# Side-chain replacements in a minibinder against ComFB

The target was competence protein ComFB from Bacillota, possibly a single domain of it.

Target sequence: MRLYNYMEDVVIKAVDLAIEKCPQVCKCEKCRLDIAAIALNNLPSRYVVTEKGEVFAKADGMQLQFDVDVLREVTKAIEIVSKRPKHDDVW

Starting binder sequence: SESAFLITANVLVDRVAERARRNPHALESIARFADRSRDISVKAFGYYALAMLARDGGKKREFKRKFLRAARELLGPRMGERLLRVLVANS

Modelled complex:
């Protein structure tokens, strides 16, 4: 039995698809996770309980609204991270 | 920036295209939902995807016009007009 925030899966998948489409965005693990973290912190959490780590995704109803809510926050997060990447921050 | 919007909007295009393959009425349903929505992000992202995926030239022009109106409100007049030009070039 496992408690986790379902939005983590949703957001990281959206980030991966978005950065894949853009050669200008840094794709390193740090930037990827920074983008995801910013988006997650601006979205309502959706804690769910699954048994033995099983995950069942359910979609529908207001899917367009849900997709747009996620993508709007991912958009904002990409803009924030792209202005000041923290991956190497050695500079 | 306009790049961040376009990247995430194109993720939505892919998701809507998949839904349209499973449900031949998906584009009509999405259009009605965007038309009725009071959420300007739903309108901007929704009409972008509809304009990219519509096959009928008249509907494509209608969705581009609706996209411009939503994008001007969401991102400002200059950004909205730039994004429309990109949409037109790619569709």
């Amino acid at each position: 039995m496992r408690l986790y925030n379902y939005m983590e899966d949703v957001v990281i998948k959206a980030v991966d698809l978005a950065i894949e489409k853009c050669p200008q965005v840094c794709k390193c693990e740090k930037c990827r996770l920074d983008i995801a973290a910013i988006a997650l912190n601006n979205l309502p959490s959706r804690y769910v309980v699954t048994e033995k780590g099983e995950v069942f995704a359910k979609a529908d109803g207001m899917q367009l609204q849900f997709d747009v809510d996620v993508l709007r926050e991912v958009t904002k997060a990409i803009e924030i991270v792209s202005k000041r990447p923290k991956h190497d921050d050695v500079w | 920036s306009e790049s961040a919007f376009l990247i995430t909007a194109n993720v939505l295009v892919d998701r809507v295209a998949e839904r349209a393959r499973r449900n031949p009425h998906a584009l009509e349903s999405i259009a009605r939902f965007a038309d009725r929505s009071r959420d300007i992000s739903v309108k901007a992202f929704g009409y972008y995807a509809l304009a990219m995926l519509a096959r009928d030239g008249g509907k494509k022009r209608e969705f581009k016009r609706k996209f411009l109106r939503a994008a001007r409100e969401l991102l400002g007049p200059r950004m909205g007009e730039r994004l429309l030009r990109v949409l037109v070039a790619n569709s």

All structures and binding effects described here were predicted computationally, and none was measured.

## 1. S1K/A4F

On this prediction, S1K/A4F made binding about the same as at the start. The binder's terminal S1 had grazed target E79, and K1 found no lasting partner. In helix 1, F4 lay against target T75, I78 and E79, where alanine had made only light contact, but binder L12 lost target L64. The added surface brought no net benefit, and the start remained the running best.

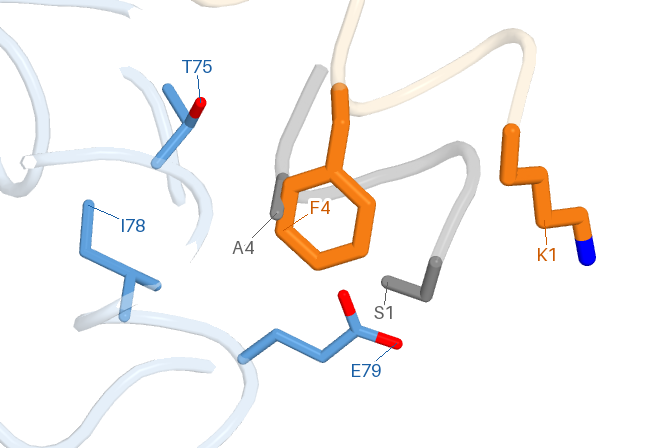
The A4F and S1K replacements near target T75, I78 and E79, with old side chains gray, new ones orange and target residues blue. Only one of the repeated predictions is pictured each time, with dashes for its possible hydrogen bonds; the discussion ignores those that don't recur across predictions.

## 2. S1K/T8I

With S1K/T8I in the binder, the complex was predicted to be less stable. K1 again had no steady contact. In helix 1, T8 had rested on target L71 and hydrogen-bonded to target T75. Isoleucine touched both but had no hydroxyl for that bond, and binder F33 also lost target L64. The missing bond was a plausible cause, although T8I was not tested alone. The pair was dropped.

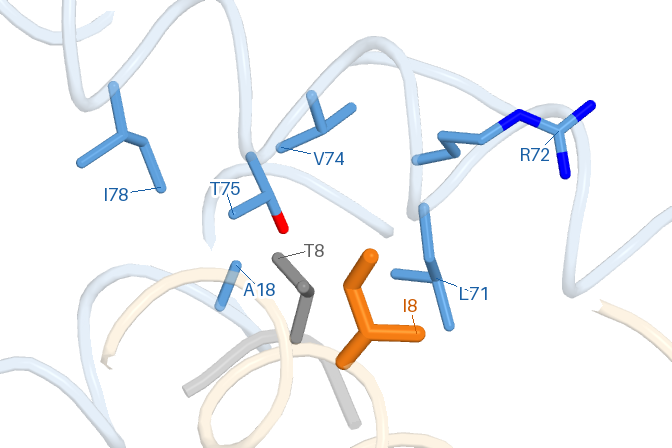
T8I among target residues including L71, V74 and T75.

## 3. S3H

The S3H variant's predicted affinity rose above the running best. Neither serine nor histidine at this early helix 1 position held a consistent contact with the target in this comparison, so the contacts did not explain the gain. S3H was carried forward.

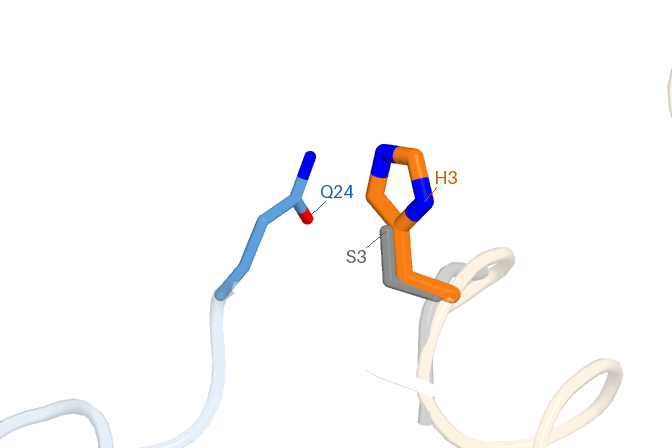
S3H beside target Q24.

## 4. F5W/A34V

F5W/A34V came out as a predicted improvement against the target. In helix 1, F5 had lacked a steady partner, whereas the larger tryptophan reached target T75. In helix 2, V34 brushed target L64, which alanine had not.

Elsewhere, binder A4 gained target I78, and binder S29 met target D60 with a hydrogen bond. Binder N10 and V11 lost target K21, and binder L12 lost target D67. Extra nonpolar contact may have helped, but neither replacement could be credited alone. Both joined S3H in the running best.

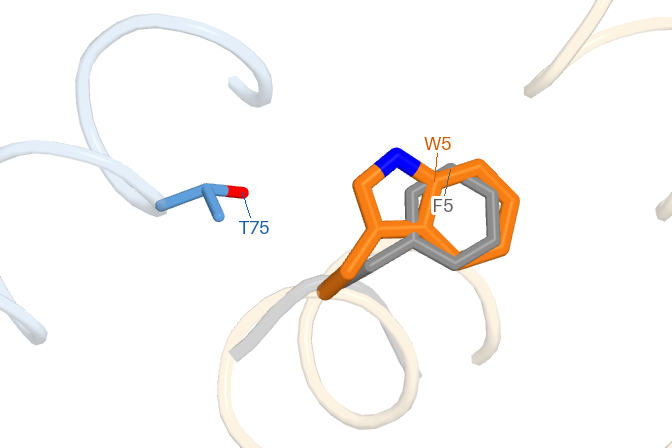
F5W beside target T75.

## 5. W5Q

Once W5Q was introduced, the modelled binding became far weaker. Glutamine did not maintain the indole's contact with target T75, and the rest of helix 1 changed its grip: A4 traded target I78 for T75, T8 lost its packing against target T75, and V11 lost target A18. Renewed contacts from binder N10 and V11 to target K21 did not compensate. A large aromatic side chain here probably helped seat the helix, and W5 stayed.

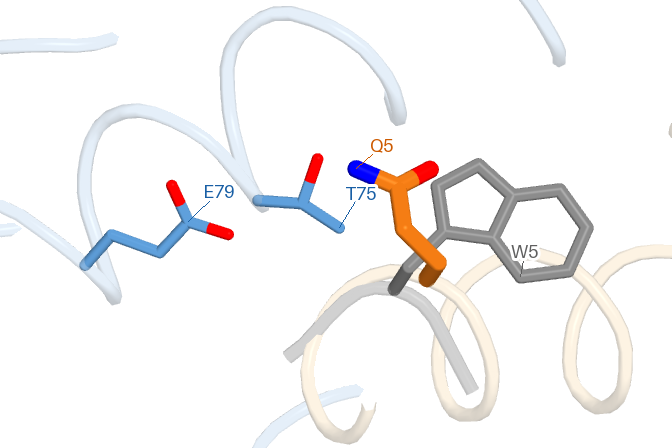
W5Q near target T75 and E79.

## 6. H3S

The entry for H3S showed essentially no predicted change from the running best. In that design, binder H3 lay against target C22 and Q24 and hydrogen-bonded to Q24. Returning to serine removed these contacts at no evident cost, so histidine seemed dispensable with W5 and V34 present, despite its earlier benefit. With nothing gained by reverting, H3 was retained.

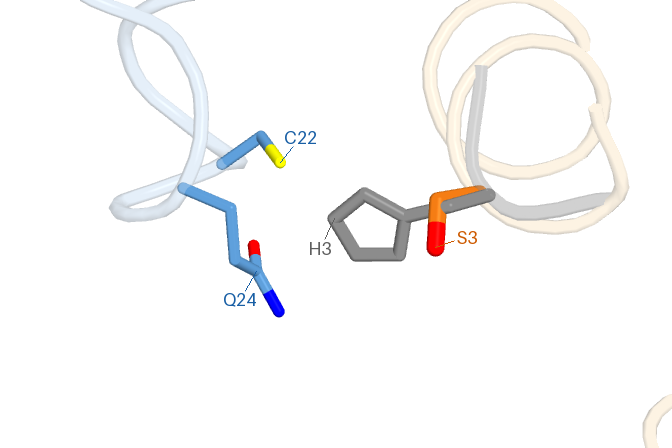
H3S near target C22 and Q24.

## 7. T8Q

By this prediction, T8Q made binding far weaker. Like threonine, glutamine touched target L71, V74 and T75, but it made no hydrogen bond to T75. Binder V11 also lost target A18, and binder S29 lost its bond to target D60. Being polar was apparently not enough, as the longer side chain may have placed its amide poorly in a confined site. T8 stayed.

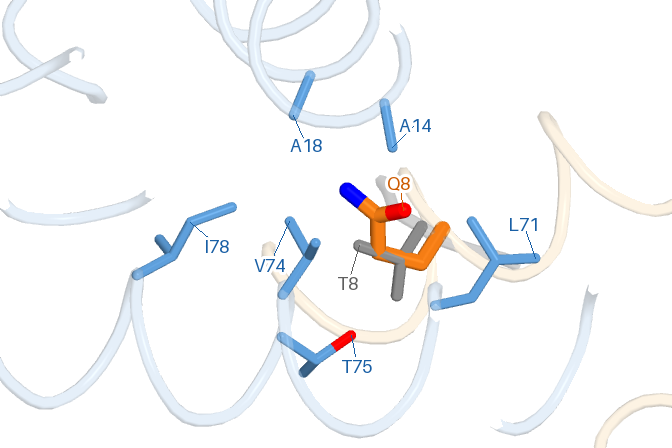
T8Q among target residues including A18, L71, V74 and T75.

## 8. P77E

With P77E in the binder, the complex was expected to be about as stable as before. Neither proline nor glutamate at this helix 5 position engaged the target, so the new charge presumably had little to act on. The replacement was not kept.

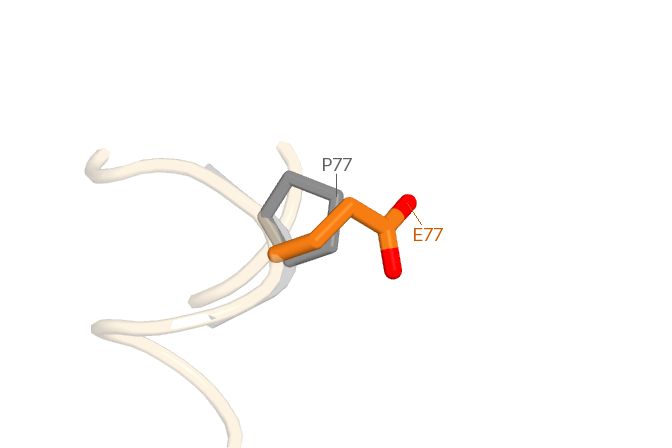
P77E, with no target residue close enough to be drawn.

## 9. F33H

The F33H variant's computed affinity sank below the running best. From helix 2, F33 had covered target G61, L64 and Q65. Histidine stayed against G61 and hydrogen-bonded to its backbone and to Q65, but gave up L64.

Target D60 exchanged its bond with binder S29 for one with binder N23 and gained contact with binder I30, while binder A4 and F45 lost target I78 and L71, respectively. New hydrogen bonds must repay the cost of shedding water, and these apparently did not make up for the phenyl ring's hydrophobic packing. F33 stayed.

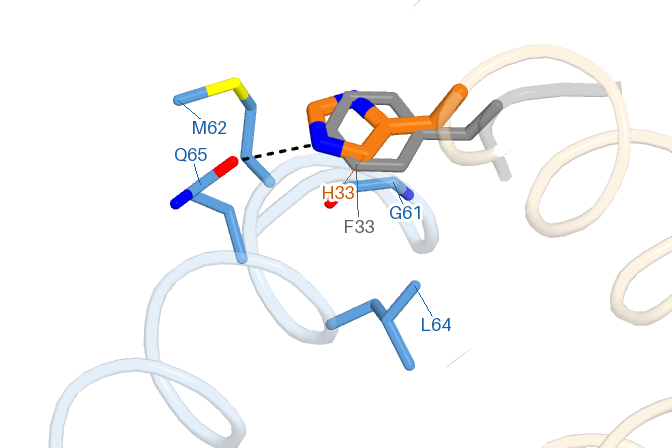
F33H beside target G61, M62, L64 and Q65.

## 10. I7A

I7A was a predicted improvement on this target. In helix 1, isoleucine had contacted target A18 and C22, whereas alanine sat against target K21 and C22. Binder N10 and V11 also regained target K21. Trimming a bulky, branched side chain may have let that lysine settle along the helix, and alanine's strong helix preference may have contributed. I7A was carried forward with S3H/F5W/A34V.

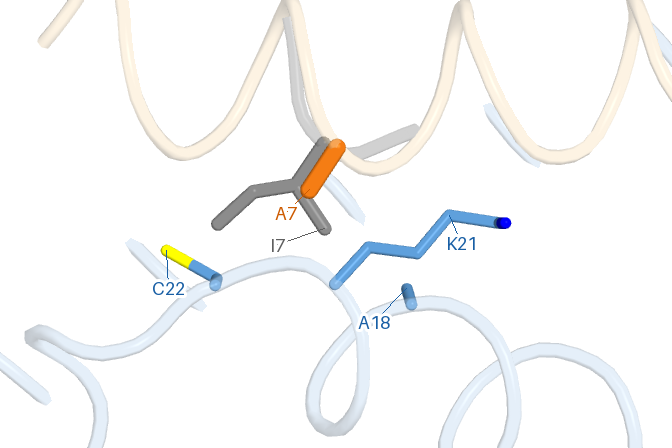
I7A near target A18, K21 and C22.

## 11. V11W/V42M

Once V11W/V42M was introduced, the design became a far weaker binder in the model. In helix 1, V11 had fitted among target L17, A18, K21 and L71. Tryptophan kept L17 and L71 and reached target A14, but lost A18 and K21. In helix 3, M42 added target L64 and Q65 to valine's contact with V68.

Binder H3 and R15 gained packing with target P23 and D67, respectively. However, target K21 lost both binder N10 and its salt bridge to binder D14, and binder R19 left target Q63. Crowding by tryptophan was a reasonable suspect, though methionine's share was unresolved. Neither was kept.

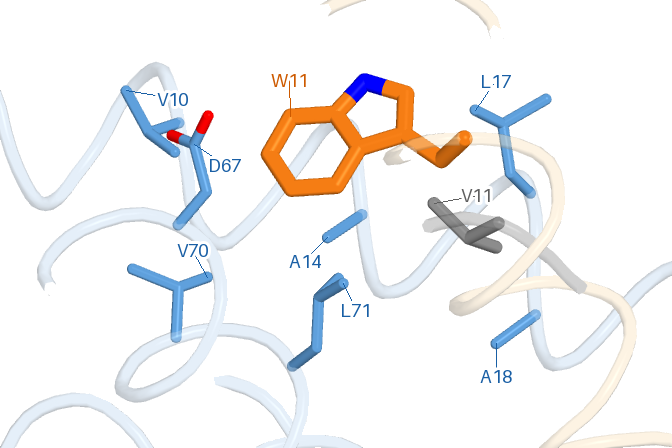
V11W among target residues including A14, L17, A18 and L71.

## 12. V11Y/R19K

The V11Y/R19K entry was a predicted regression from the running best. Tyrosine made the same trade as tryptophan, gaining target A14 and losing A18 and K21. Further along helix 1, K19 preserved arginine's salt bridge to target D60 and contact with Q63, but not its hydrogen bond to the target K58 backbone.

Binder R15 gained packing with target D67, while binder A7, N10 and F45 lost target C22, K21 and R72, respectively. The repeated pattern suggested that aromatics were too large for position 11, although neither was tested alone. This pair was also dropped.

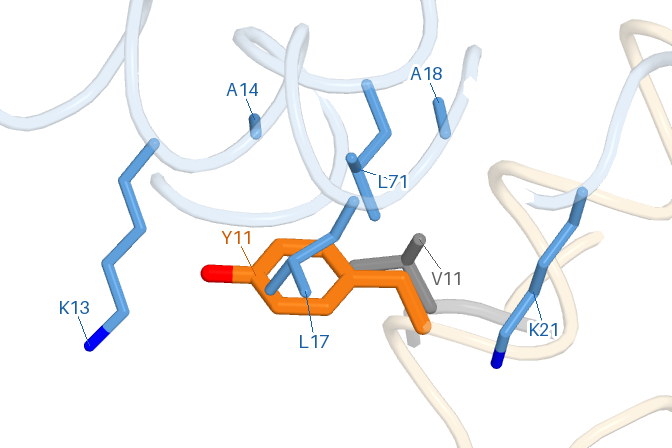
V11Y among target residues including A14, L17, A18, K21 and L71.

## 13. T8N

On this prediction, T8N left binding about the same. Asparagine preserved threonine's contacts with target L71, V74 and T75, including the hydrogen bond to T75, though binder F45 lost target L71. Of the replacements at position 8, only this one kept the bond and only this one held level, which pointed to a need for a short polar side chain. T8 remained in the running best.

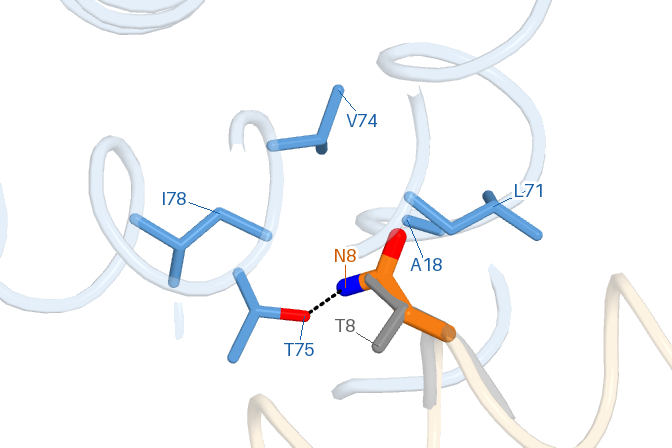
T8N among target residues including L71, V74 and T75.

## 14. F45T

When the binder acquired F45T, the modelled complex was about as stable as before. From helix 3, F45 had spanned target V68, L71 and R72, whereas threonine only grazed V68. Binder W5 lost target T75 as well. The contacts did not explain why so much packing could go without a penalty. F45T was not adopted.

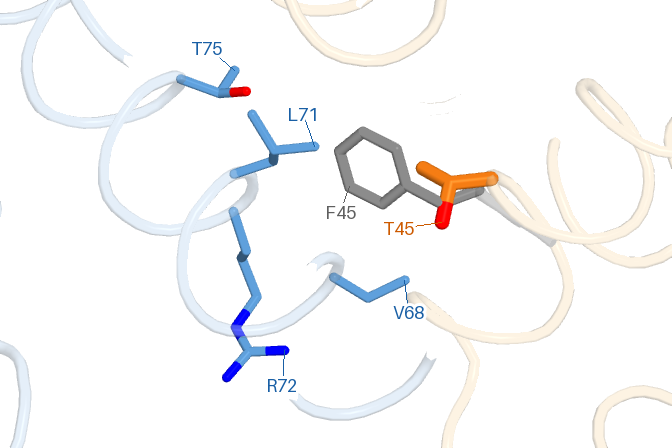
F45T near target V68, L71, R72 and T75.

## 15. L12R

The L12R variant's predicted affinity fell far below the running best. In helix 1, L12 had rested against target L64 and L71. The variant yielded no reliable bound arrangement, so its contacts were unknown. A long, charged side chain was probably costly to bury against two leucines, and L12 stayed.

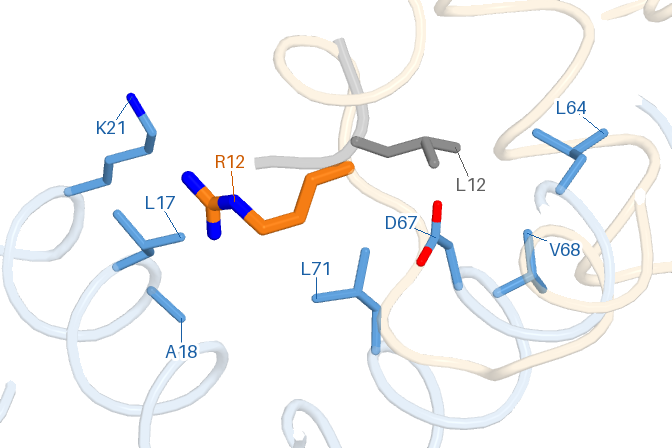
L12R laid onto the earlier design's pose, near target residues including L64, D67, V68 and L71.

## 16. N10D

N10D was a predicted wash on this target. Both asparagine and aspartate at this helix 1 position lay against target K21. The negative charge produced no salt bridge with the lysine, consistent with the unchanged result, and N10 was retained.

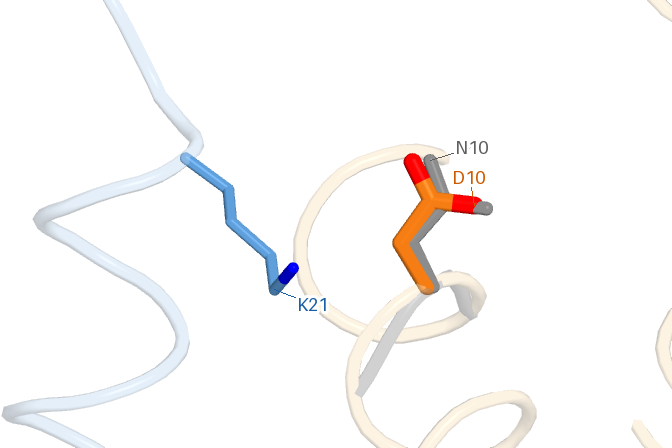
N10D beside target K21.

## 17. L12Y

Once L12Y was introduced, predicted binding was neither clearly tighter nor weaker. Tyrosine kept leucine's contact with target L71, added D67 and V68, and hydrogen-bonded to the L64 backbone. Meanwhile, binder R19 left target K58 and D60 for contact with L64 and a salt bridge to D67. Gains and losses may have balanced, and the replacement was not kept.

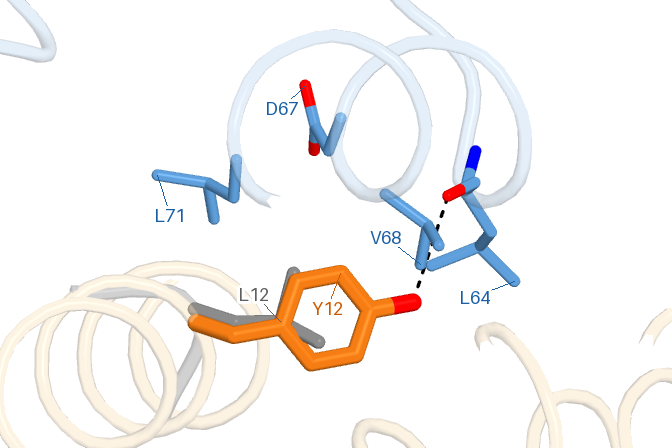
L12Y near target L64, D67, V68 and L71.

## 18. L12S

The L12S entry showed no appreciable predicted change from the running best. Serine only skimmed leucine's partners, target L64 and L71. Binder I30 and F33 lost target L64 and binder F45 lost target R72, while binder I30 gained target D60 and binder V42 gained target Q65. Since both serine and tyrosine were tolerated, charge seemed a better explanation than size alone for the arginine result. L12 stayed.

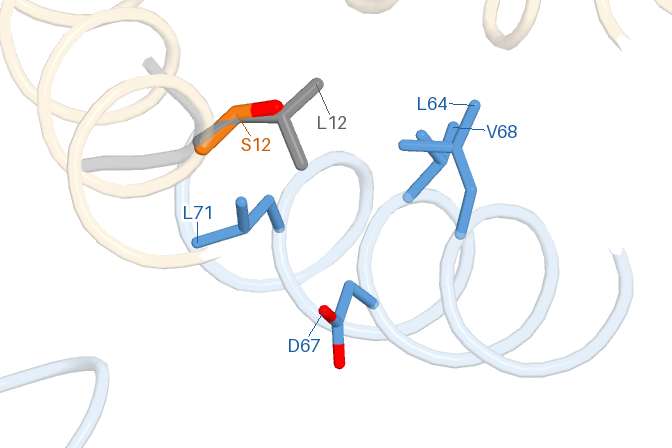
L12S near target L64, D67, V68 and L71.

## The overall best and what the predictions favored

The best design in the series carried S3H/F5W/I7A/A34V. It was predicted to bind far better than the start, with a confidently modelled interface.

Final binder sequence: SEHAWLATANVLVDRVAERARRNPHALESIARFVDRSRDISVKAFGYYALAMLARDGGKKREFKRKFLRAARELLGPRMGERLLRVLVANS

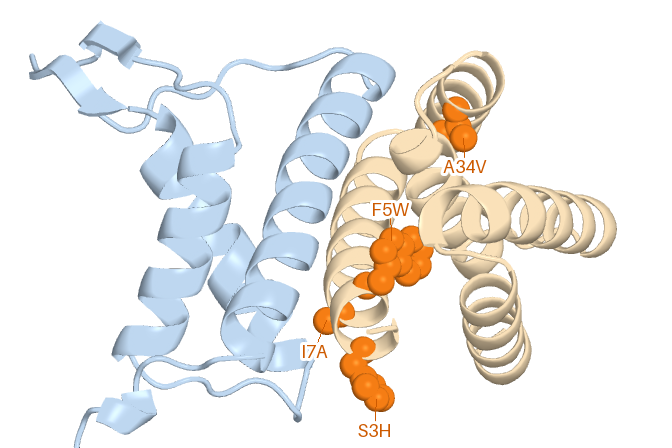
The whole final complex, with the target pale blue, the binder pale orange and side chains that differ from the start as orange spheres.

Binder helix 1 carried most of the interface. There the predictions favored a large aromatic at position 5 and a short hydrogen-bonding residue at 8, threonine or asparagine, both facing target T75. They preferred alanine to isoleucine at 7 and, judging from paired replacements, a compact valine at 11, leaving room for target K21. Position 12 accepted uncharged side chains of quite different sizes.

Binder D14, R15 and R19 formed salt bridges to target K21, D67 and D60, respectively, though none was tested alone. In helix 2, phenylalanine was favored over histidine at 33, against target G61, L64 and Q65. Binder positions 3, 10 and 45 each tolerated a replacement despite touching the target.

The changes to avoid, on these predictions, were glutamine at 5, losing the hydrogen bond at 8, arginine at 12, a polar ring at 33 and probably bulky aromatics at 11.